# Designing a minibinder for ribosomal protein bL9

The target is large ribosomal subunit protein bL9 from the Parcubacteria group.

Target sequence: MKVILLKAVPKLGQIGEVKDVADGYARNYLLLNHLAALVTSSRLADLRAVVLKRERHSQDTDDSLAHAKKRLAGRRFEIKAKASEQGTLFAGVTNHAISAMLKAEGYIIQPAMIDLPHPLKHTGDHEVVIDFGSLGKATIIVEVGAIETI

Starting binder: SALRRRLARIIRRVPSITDLDELRRLRKALRRLLREVERVEGGPARVEGGTISDPADKMIVLFQILMALLFVKERMDEVARAQRAAQ

Co-folded model of the target and the binder:
Amino acid sequence: MKVILLKAVPKLGQIGEVKDVADGYARNYLLLNHLAALVTSSRLADLRAVVLKRERHSQDTDDSLAHAKKRLAGRRFEIKAKASEQGTLFAGVTNHAISAMLKAEGYIIQPAMIDLPHPLKHTGDHEVVIDFGSLGKATIIVEVGAIETI
Amino acid sequence: SALRRRLARIIRRVPSITDLDELRRLRKALRRLLREVERVEGGPARVEGGTISDPADKMIVLFQILMALLFVKERMDEVARAQRAAQ
Repeated sequence: MKVILLKAVPKLGQIGEVKDVADGYARNYLLLNHLAALVTSSRLADLRAVVLKRERHSQDTDDSLAHAKKRLAGRRFEIKAKASEQGTLFAGVTNHAISAMLKAEGYIIQPAMIDLPHPLKHTGDHEVVIDFGSLGKATIIVEVGAIETI
Repeated sequence: SALRRRLARIIRRVPSITDLDELRRLRKALRRLLREVERVEGGPARVEGGTISDPADKMIVLFQILMALLFVKERMDEVARAQRAAQ
């Protein structure tokens, strides 16, 4: 009986090795204890289906975030806020506000991805880092402008 | 075969990889190899990293590649969770 090892088995082999073993040893020990799996066309088809399903989900997510990172890097965005004549904001611009602005621009960026430990407190240009996790970081420019009413 | 031994070593090494970029590169290489091996008909045939001798060898190699891809996906999830927990 041919089996592939799912774990290291002393005196038999290491994970990922294929061994030809006695049927009783396979059925009563290796397969029963989940130490190995059968190498058959049916098990291959089952494994392929599981892998393809998981890859499709993972690849779609990574591609979307990678496109967002590439398009966002170095871009300028404007947020209007109430400010004093000296340019101090009455309410700071938070990562949630930046997230909402990016969503309005068509980018789904969670507030937790925005590296902003303290709200922006002044008008003008600010460098804001977006953390895409394993895909790395991108920096955008957030221009905070004063609301143009009296 | 050399290919089967190489794939077994890859499967054994994946649980110790902590670099997500290395895991992504490995996943990409394994996907490429999977497509190449799937196209093999009869035998023997040359593929990246070795030779497929016959249909039984092809089935074993396909099984090993799919196991490796599964382990890479699980390991990527583990590393990502560990990075979030450390923040």

All structures and binding effects here are computed, and none has been tested experimentally.

## Helix 3 and its neighbors

Step 1 changes the binder's L to K at position 66 and L to F at position 69. These helix 3 leucines cover the target's L47, R48, V51 and E55. Is binding preserved?

Prediction: No, it is greatly reduced. The model finds no reliable placement for the binder, possibly because lysine brings charge onto a greasy surface beside R48.

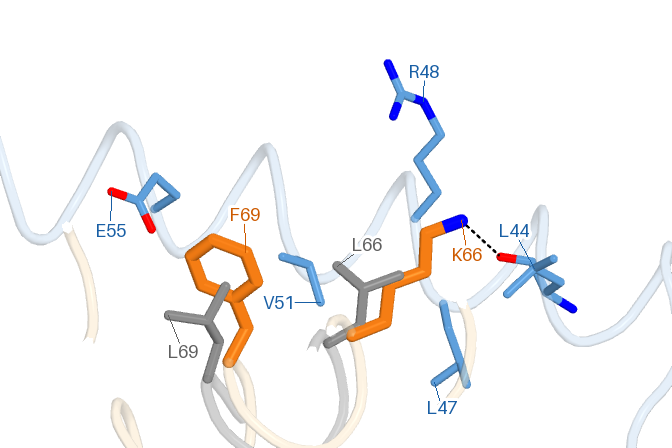
L to K at 66 and L to F at 69 near L47, V51 and E55, with old side chains gray, new ones orange and target residues blue. These views use one predicted model apiece and draw its polar contacts as dashes; a bond that most other predictions lack is treated as absent in the text.

Step 2 changes R to H at position 24, E to K at 38 and M to S at 67. The originals hydrogen-bond to the target's S134, pair with R48, and touch I4 and L6, respectively. True or false: binding strengthens.

Prediction: False; it weakens. Histidine loses S134, lysine faces the like-charged R48, and serine hardly reaches I4. Any of these could contribute.

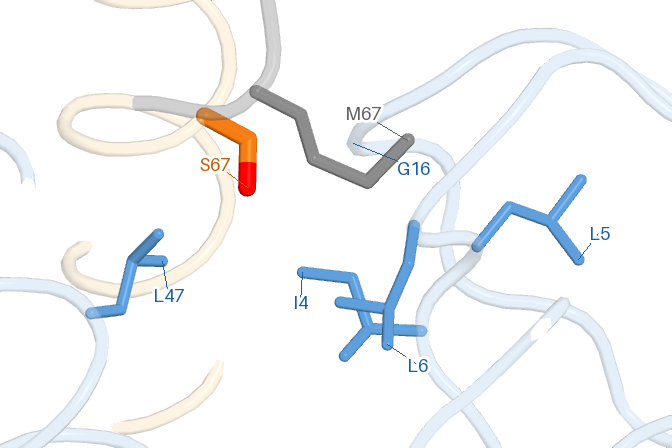
M to S at 67 near the target's I4, L6 and L47.

Step 3 changes F to W at position 63 and M to L at 67. The phenylalanine sits among the target's I4, V39, R43, L44 and L47, the methionine against I4 and L6. Would recognition suffer?

Prediction: No, it stays steady. Both replacements keep those contacts, and tryptophan adds A37 and a hydrogen bond to T40's backbone. This pocket seems to have room for a larger ring. The starting binder remains the working design.

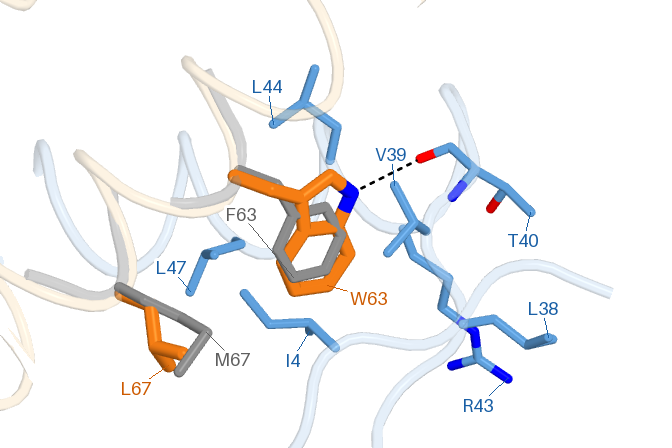
F to W at 63 and M to L at 67 near the target's I4, V39 and L44.

Step 4 changes A to D at position 8, R to Y at 24 and F to I at 63. The originals meet the target's E17, S134 and the I4 pocket, respectively. Does binding hold?

Prediction: No, it is reduced. Aspartate lies against the acidic E17, tyrosine loses S134, and isoleucine misses R43, perhaps underfilling the pocket.

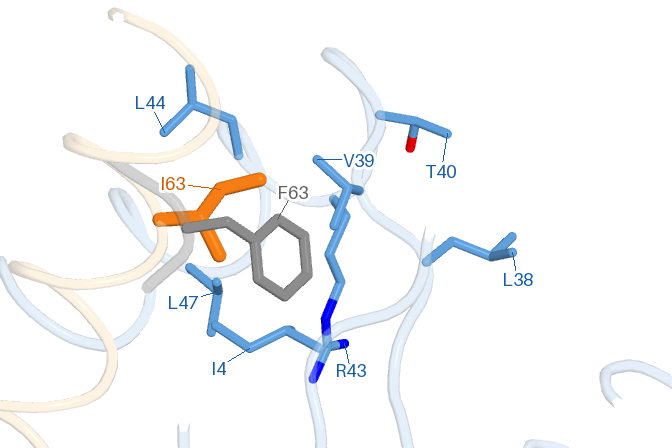
F to I at 63 among the target's I4, V39, R43 and L47.

Step 5 changes Q to R at position 64 and E to I at 74. Glutamine hydrogen-bonds to the backbone of the target's G16, while glutamate pairs with R54. True or false: binding improves.

Prediction: False; it gets weaker. Arginine keeps the backbone bond, but isoleucine cannot form the salt bridge. That loss or arginine's bulk may be responsible.

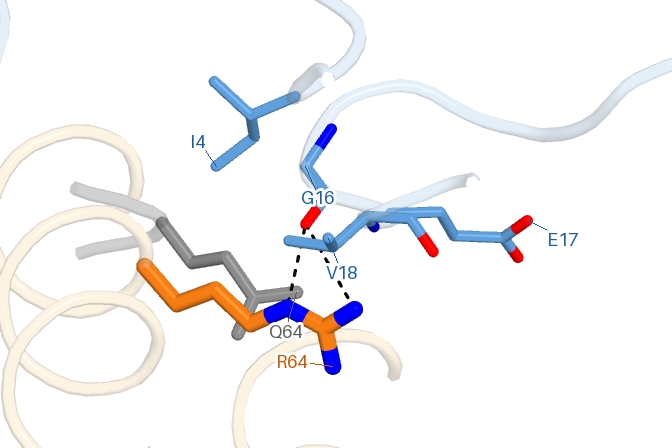
Q to R at 64 beside the target's G16, E17 and V18.

Step 6 changes R to I at position 24, R to K at 31 and L to M at 62. The originals contact the target's S134, E55 and L44, respectively. Would this impair recognition?

Prediction: No, it holds steady, and the working design stays. Lysine still pairs with E55 and methionine still covers L44. The lost S134 bonds appear dispensable.

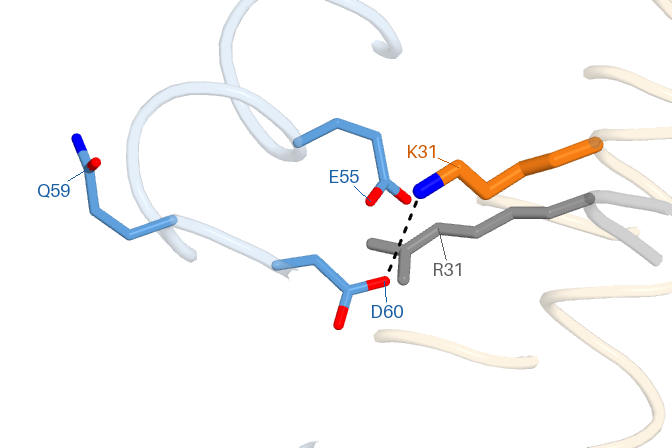
R to K at 31 near the target's E55.

## Along the target's helix

Step 7 changes D to N at position 21, which only grazes the target's S134, and L to I at 66, which rests on L47, R48 and V51. Is binding preserved?

Prediction: No, it is reduced. The contacts scarcely change and offer no explanation, although isoleucine's branching near the backbone generally suits helices less well.

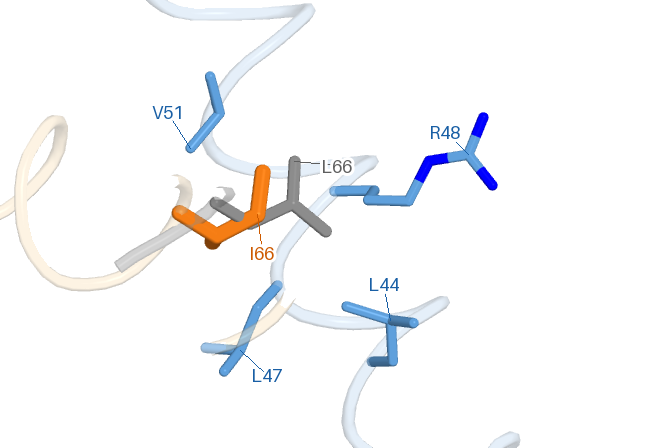
L to I at 66 against the target's L47, R48 and V51.

Step 8 changes A to M at position 8, I to A at 11 and, again, L to I at 66. The first two, on helix 1, touch the target's I15–E17 stretch. True or false: this combination strengthens binding.

Prediction: False; binding weakens. Methionine adds G16, but alanine largely gives up I15 and G16, and isoleucine trades V51 for L44. Lost hydrophobic cover is a plausible cause.

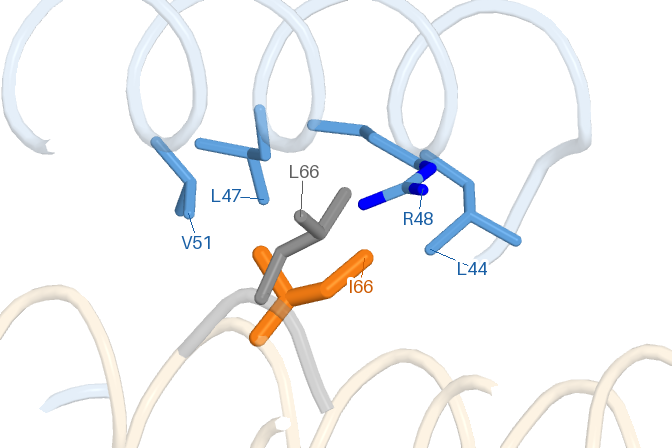
L to I at 66 with the target's L44, L47, R48 and V51.

Step 9 changes E to K at position 38, which pairs with the target's R48, and L to I at 69, which touches V51 and E55. Would recognition be impaired?

Prediction: Yes, it would. The binder shifts, lysine ends up near the positive R56, and isoleucine loses V51. As in step 2, charge repulsion may contribute.

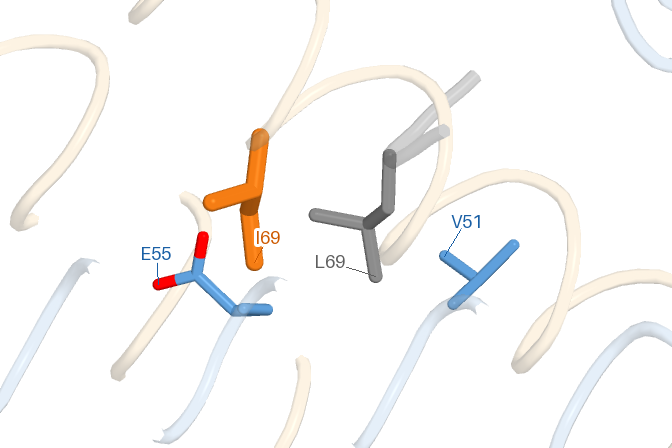
L to I at 69 near the target's V51 and E55.

Step 10 changes L to M at position 69 and K to F at 73. Leucine touches the target's V51 and E55, while lysine lies against R54 and S58. Is binding preserved?

Prediction: Preserved and improved. Methionine keeps V51, and phenylalanine spreads over R54, E55 and S58. Either a flexible fit at V51 or a ring lying along those side chains could help. Both mutations enter the working design.

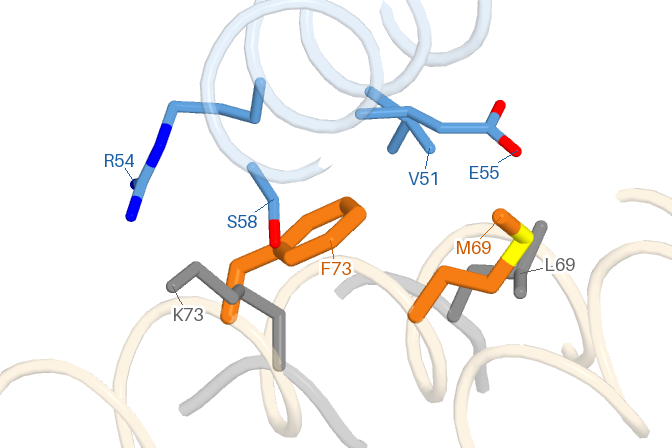
L to M at 69 and K to F at 73 along the target's V51, R54, E55 and S58.

## The I4 pocket and the interface rim

Step 11 changes I to M at position 11, K to R at 28 and M to I at 67. Isoleucine covers the target's I15 and G16, lysine has no stable partner, and methionine touches I4 and L6. True or false: binding strengthens.

Prediction: True, it improves. Position 11 keeps its contacts, 28 brushes S134, and 67 adds I15. The binder's L70 also gains V50 and V51, suggesting a snugger hydrophobic fit. All three mutations carry forward.

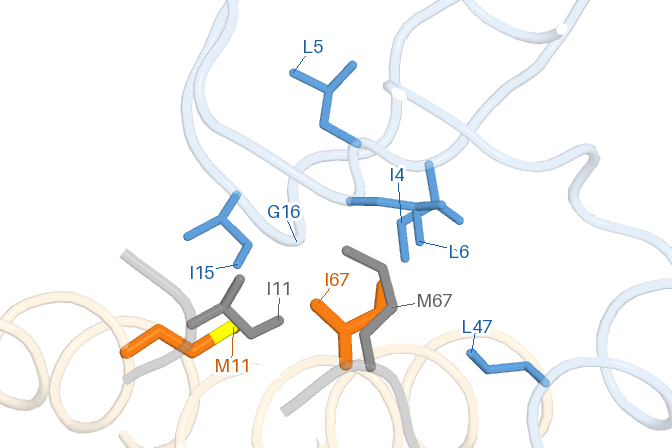
M to I at 67 and I to M at 11 around the target's I4, L6 and I15.

Step 12 changes M to R at position 59 and F to R at 63. Methionine covers the target's V39, T40 and S41, and phenylalanine fills the I4 pocket. Would this impair recognition?

Prediction: Yes, severely. Position 59 retains only S41. Arginine at 63 hydrogen-bonds to the L38 and T40 backbone, but this probably cannot repay burying a charge near R43.

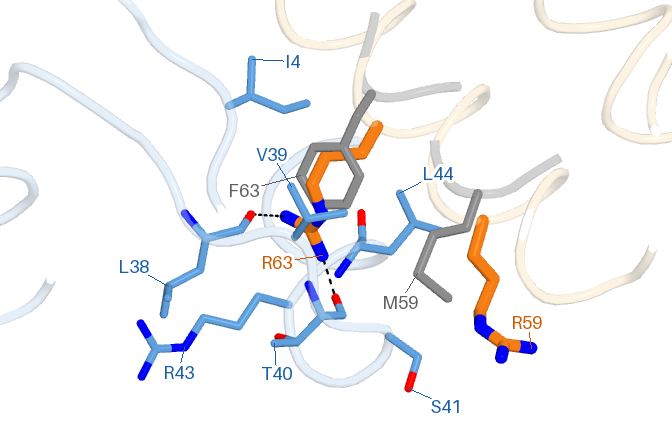
M to R at 59 and F to R at 63 near the target's I4, V39, T40 and R43.

Step 13 changes R to E at position 24, now without a steady partner, and F to R at 73, which rests on the target's R54 and E55. Does binding survive?

Prediction: Yes, essentially unchanged. Glutamate finds no partner, and arginine lies against R54 despite their like charges. The ring at 73 thus seems optional, though the working design keeps it.

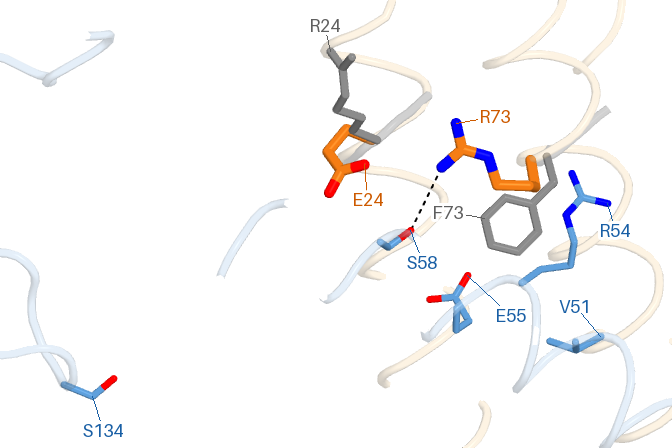
F to R at 73 and R to E at 24, with the target's R54, E55 and S134.

Step 14 changes R to F at position 27, which pairs with the target's D62, and F to M at 63 in the I4 pocket. True or false: binding strengthens.

Prediction: True, it improves. The new ring lies on E55, methionine keeps all the pocket contacts, and the binder's I67 gains L47. A flexible chain may let the helix settle better, but neither mutation is tested alone. Both join the working design.

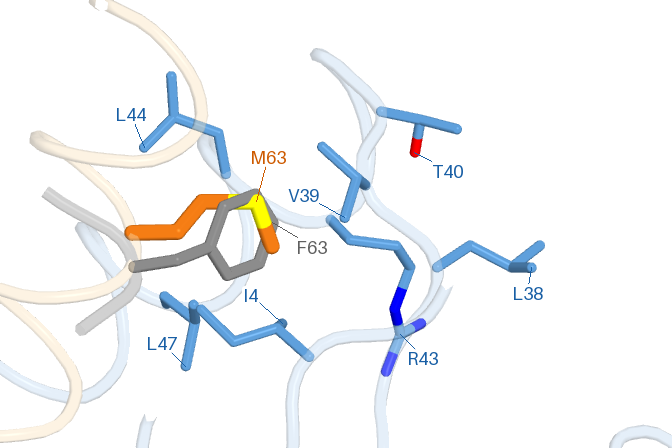
F to M at 63 among the target's I4, V39, R43, L44 and L47.

Step 15 changes R to Y at position 24, still unpartnered, and M to E at 63 in the pocket. Would recognition suffer?

Prediction: Yes, greatly. Tyrosine makes no lasting contact, and glutamate keeps only the target's I4 and L47. Together with step 12, this suggests the pocket rejects either charge.

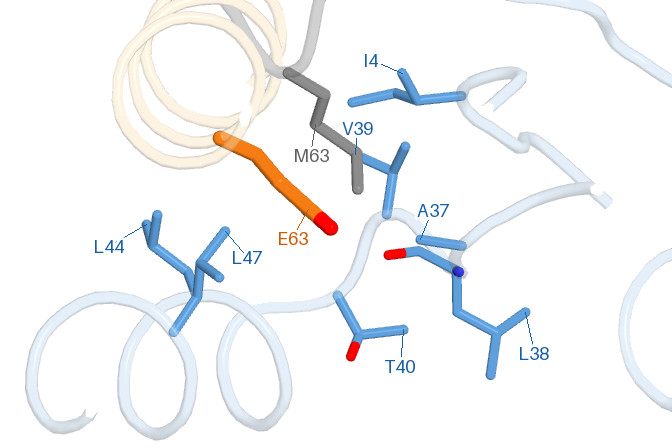
M to E at 63 near the target's I4, V39 and L47.

Step 16 changes E to L at position 38, which pairs with the target's R48, and E to S at 74, now barely reaching R54. Is binding preserved?

Prediction: Yes, essentially, and the working design stays. Leucine leans on R48, and serine only grazes R54. Nonpolar contact with arginine's long chain may substitute for the salt bridge.

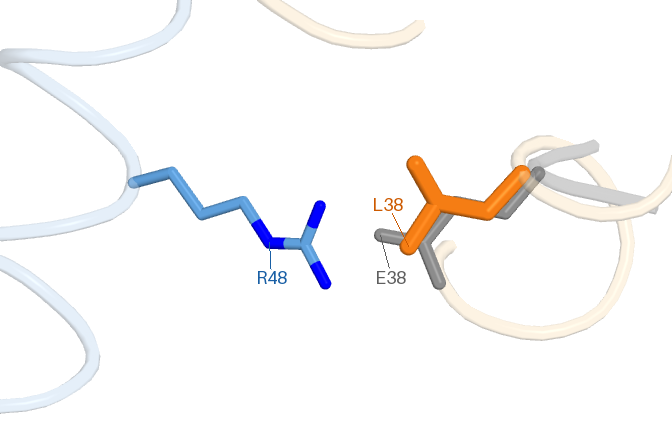
E to L at 38 beside the target's R48.

Step 17 changes R to L at position 31, which pairs with the target's E55, and M to I at 63 in the pocket. True or false: binding improves.

Prediction: False; it weakens. Leucine touches E55 without a salt bridge, and isoleucine loses R43 and L47. As in step 4, isoleucine may be too short.

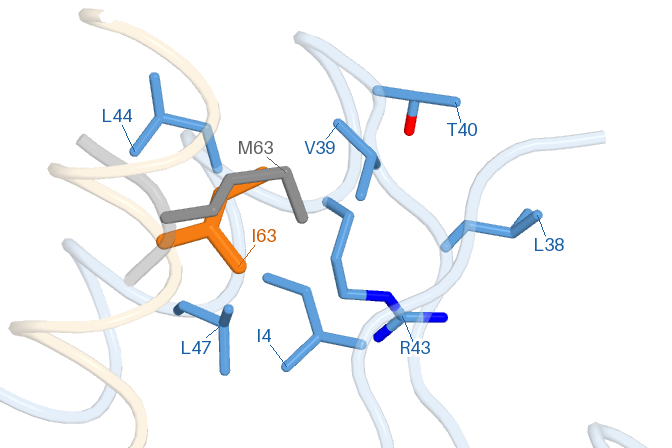
M to I at 63 among the target's I4, V39, R43, L44 and L47.

## The whole interface

The best design comes from step 14 and retains the mutations of steps 10 and 11. It is predicted to bind far better than the starting binder.

Final binder: SALRRRLARIMRRVPSITDLDELRRLFRALRRLLREVERVEGGPARVEGGTISDPADKMIVLMQILIAMLFVFERMDEVARAQRAAQ

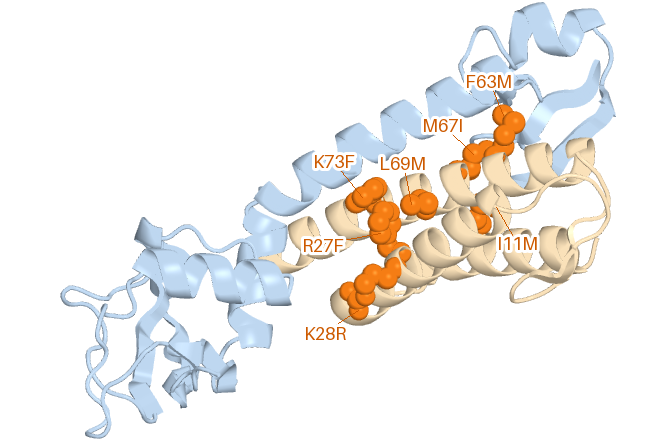
The final complex, with the target pale blue, the binder pale orange and side chains that differ from the start as orange spheres.

The predictions favor a hydrophobic face on the binder's helix 3. Position 63 suits a long or aromatic nonpolar side chain, such as M, F or W, in the pocket formed by the target's I4, V39, R43, L44 and L47. Around it, the binder's M59, L66, I67, M69 and L70 cover nonpolar surface, while M11 and F71 meet the target's I15.

At the rim, the favored design keeps a hydrogen bond from position 64 to the target's G16, a positive charge at 31 for E55, and an acid at 38 for R48, where leucine also serves. Rings at 27 and 73 lie on the target's helix, while position 24 seems to matter little.

Although these mutations always come with others, the predictions argue against charge at 63 or 66, lysine at 38, small side chains at 11 or 67, and isoleucine at 63, 66 or 69.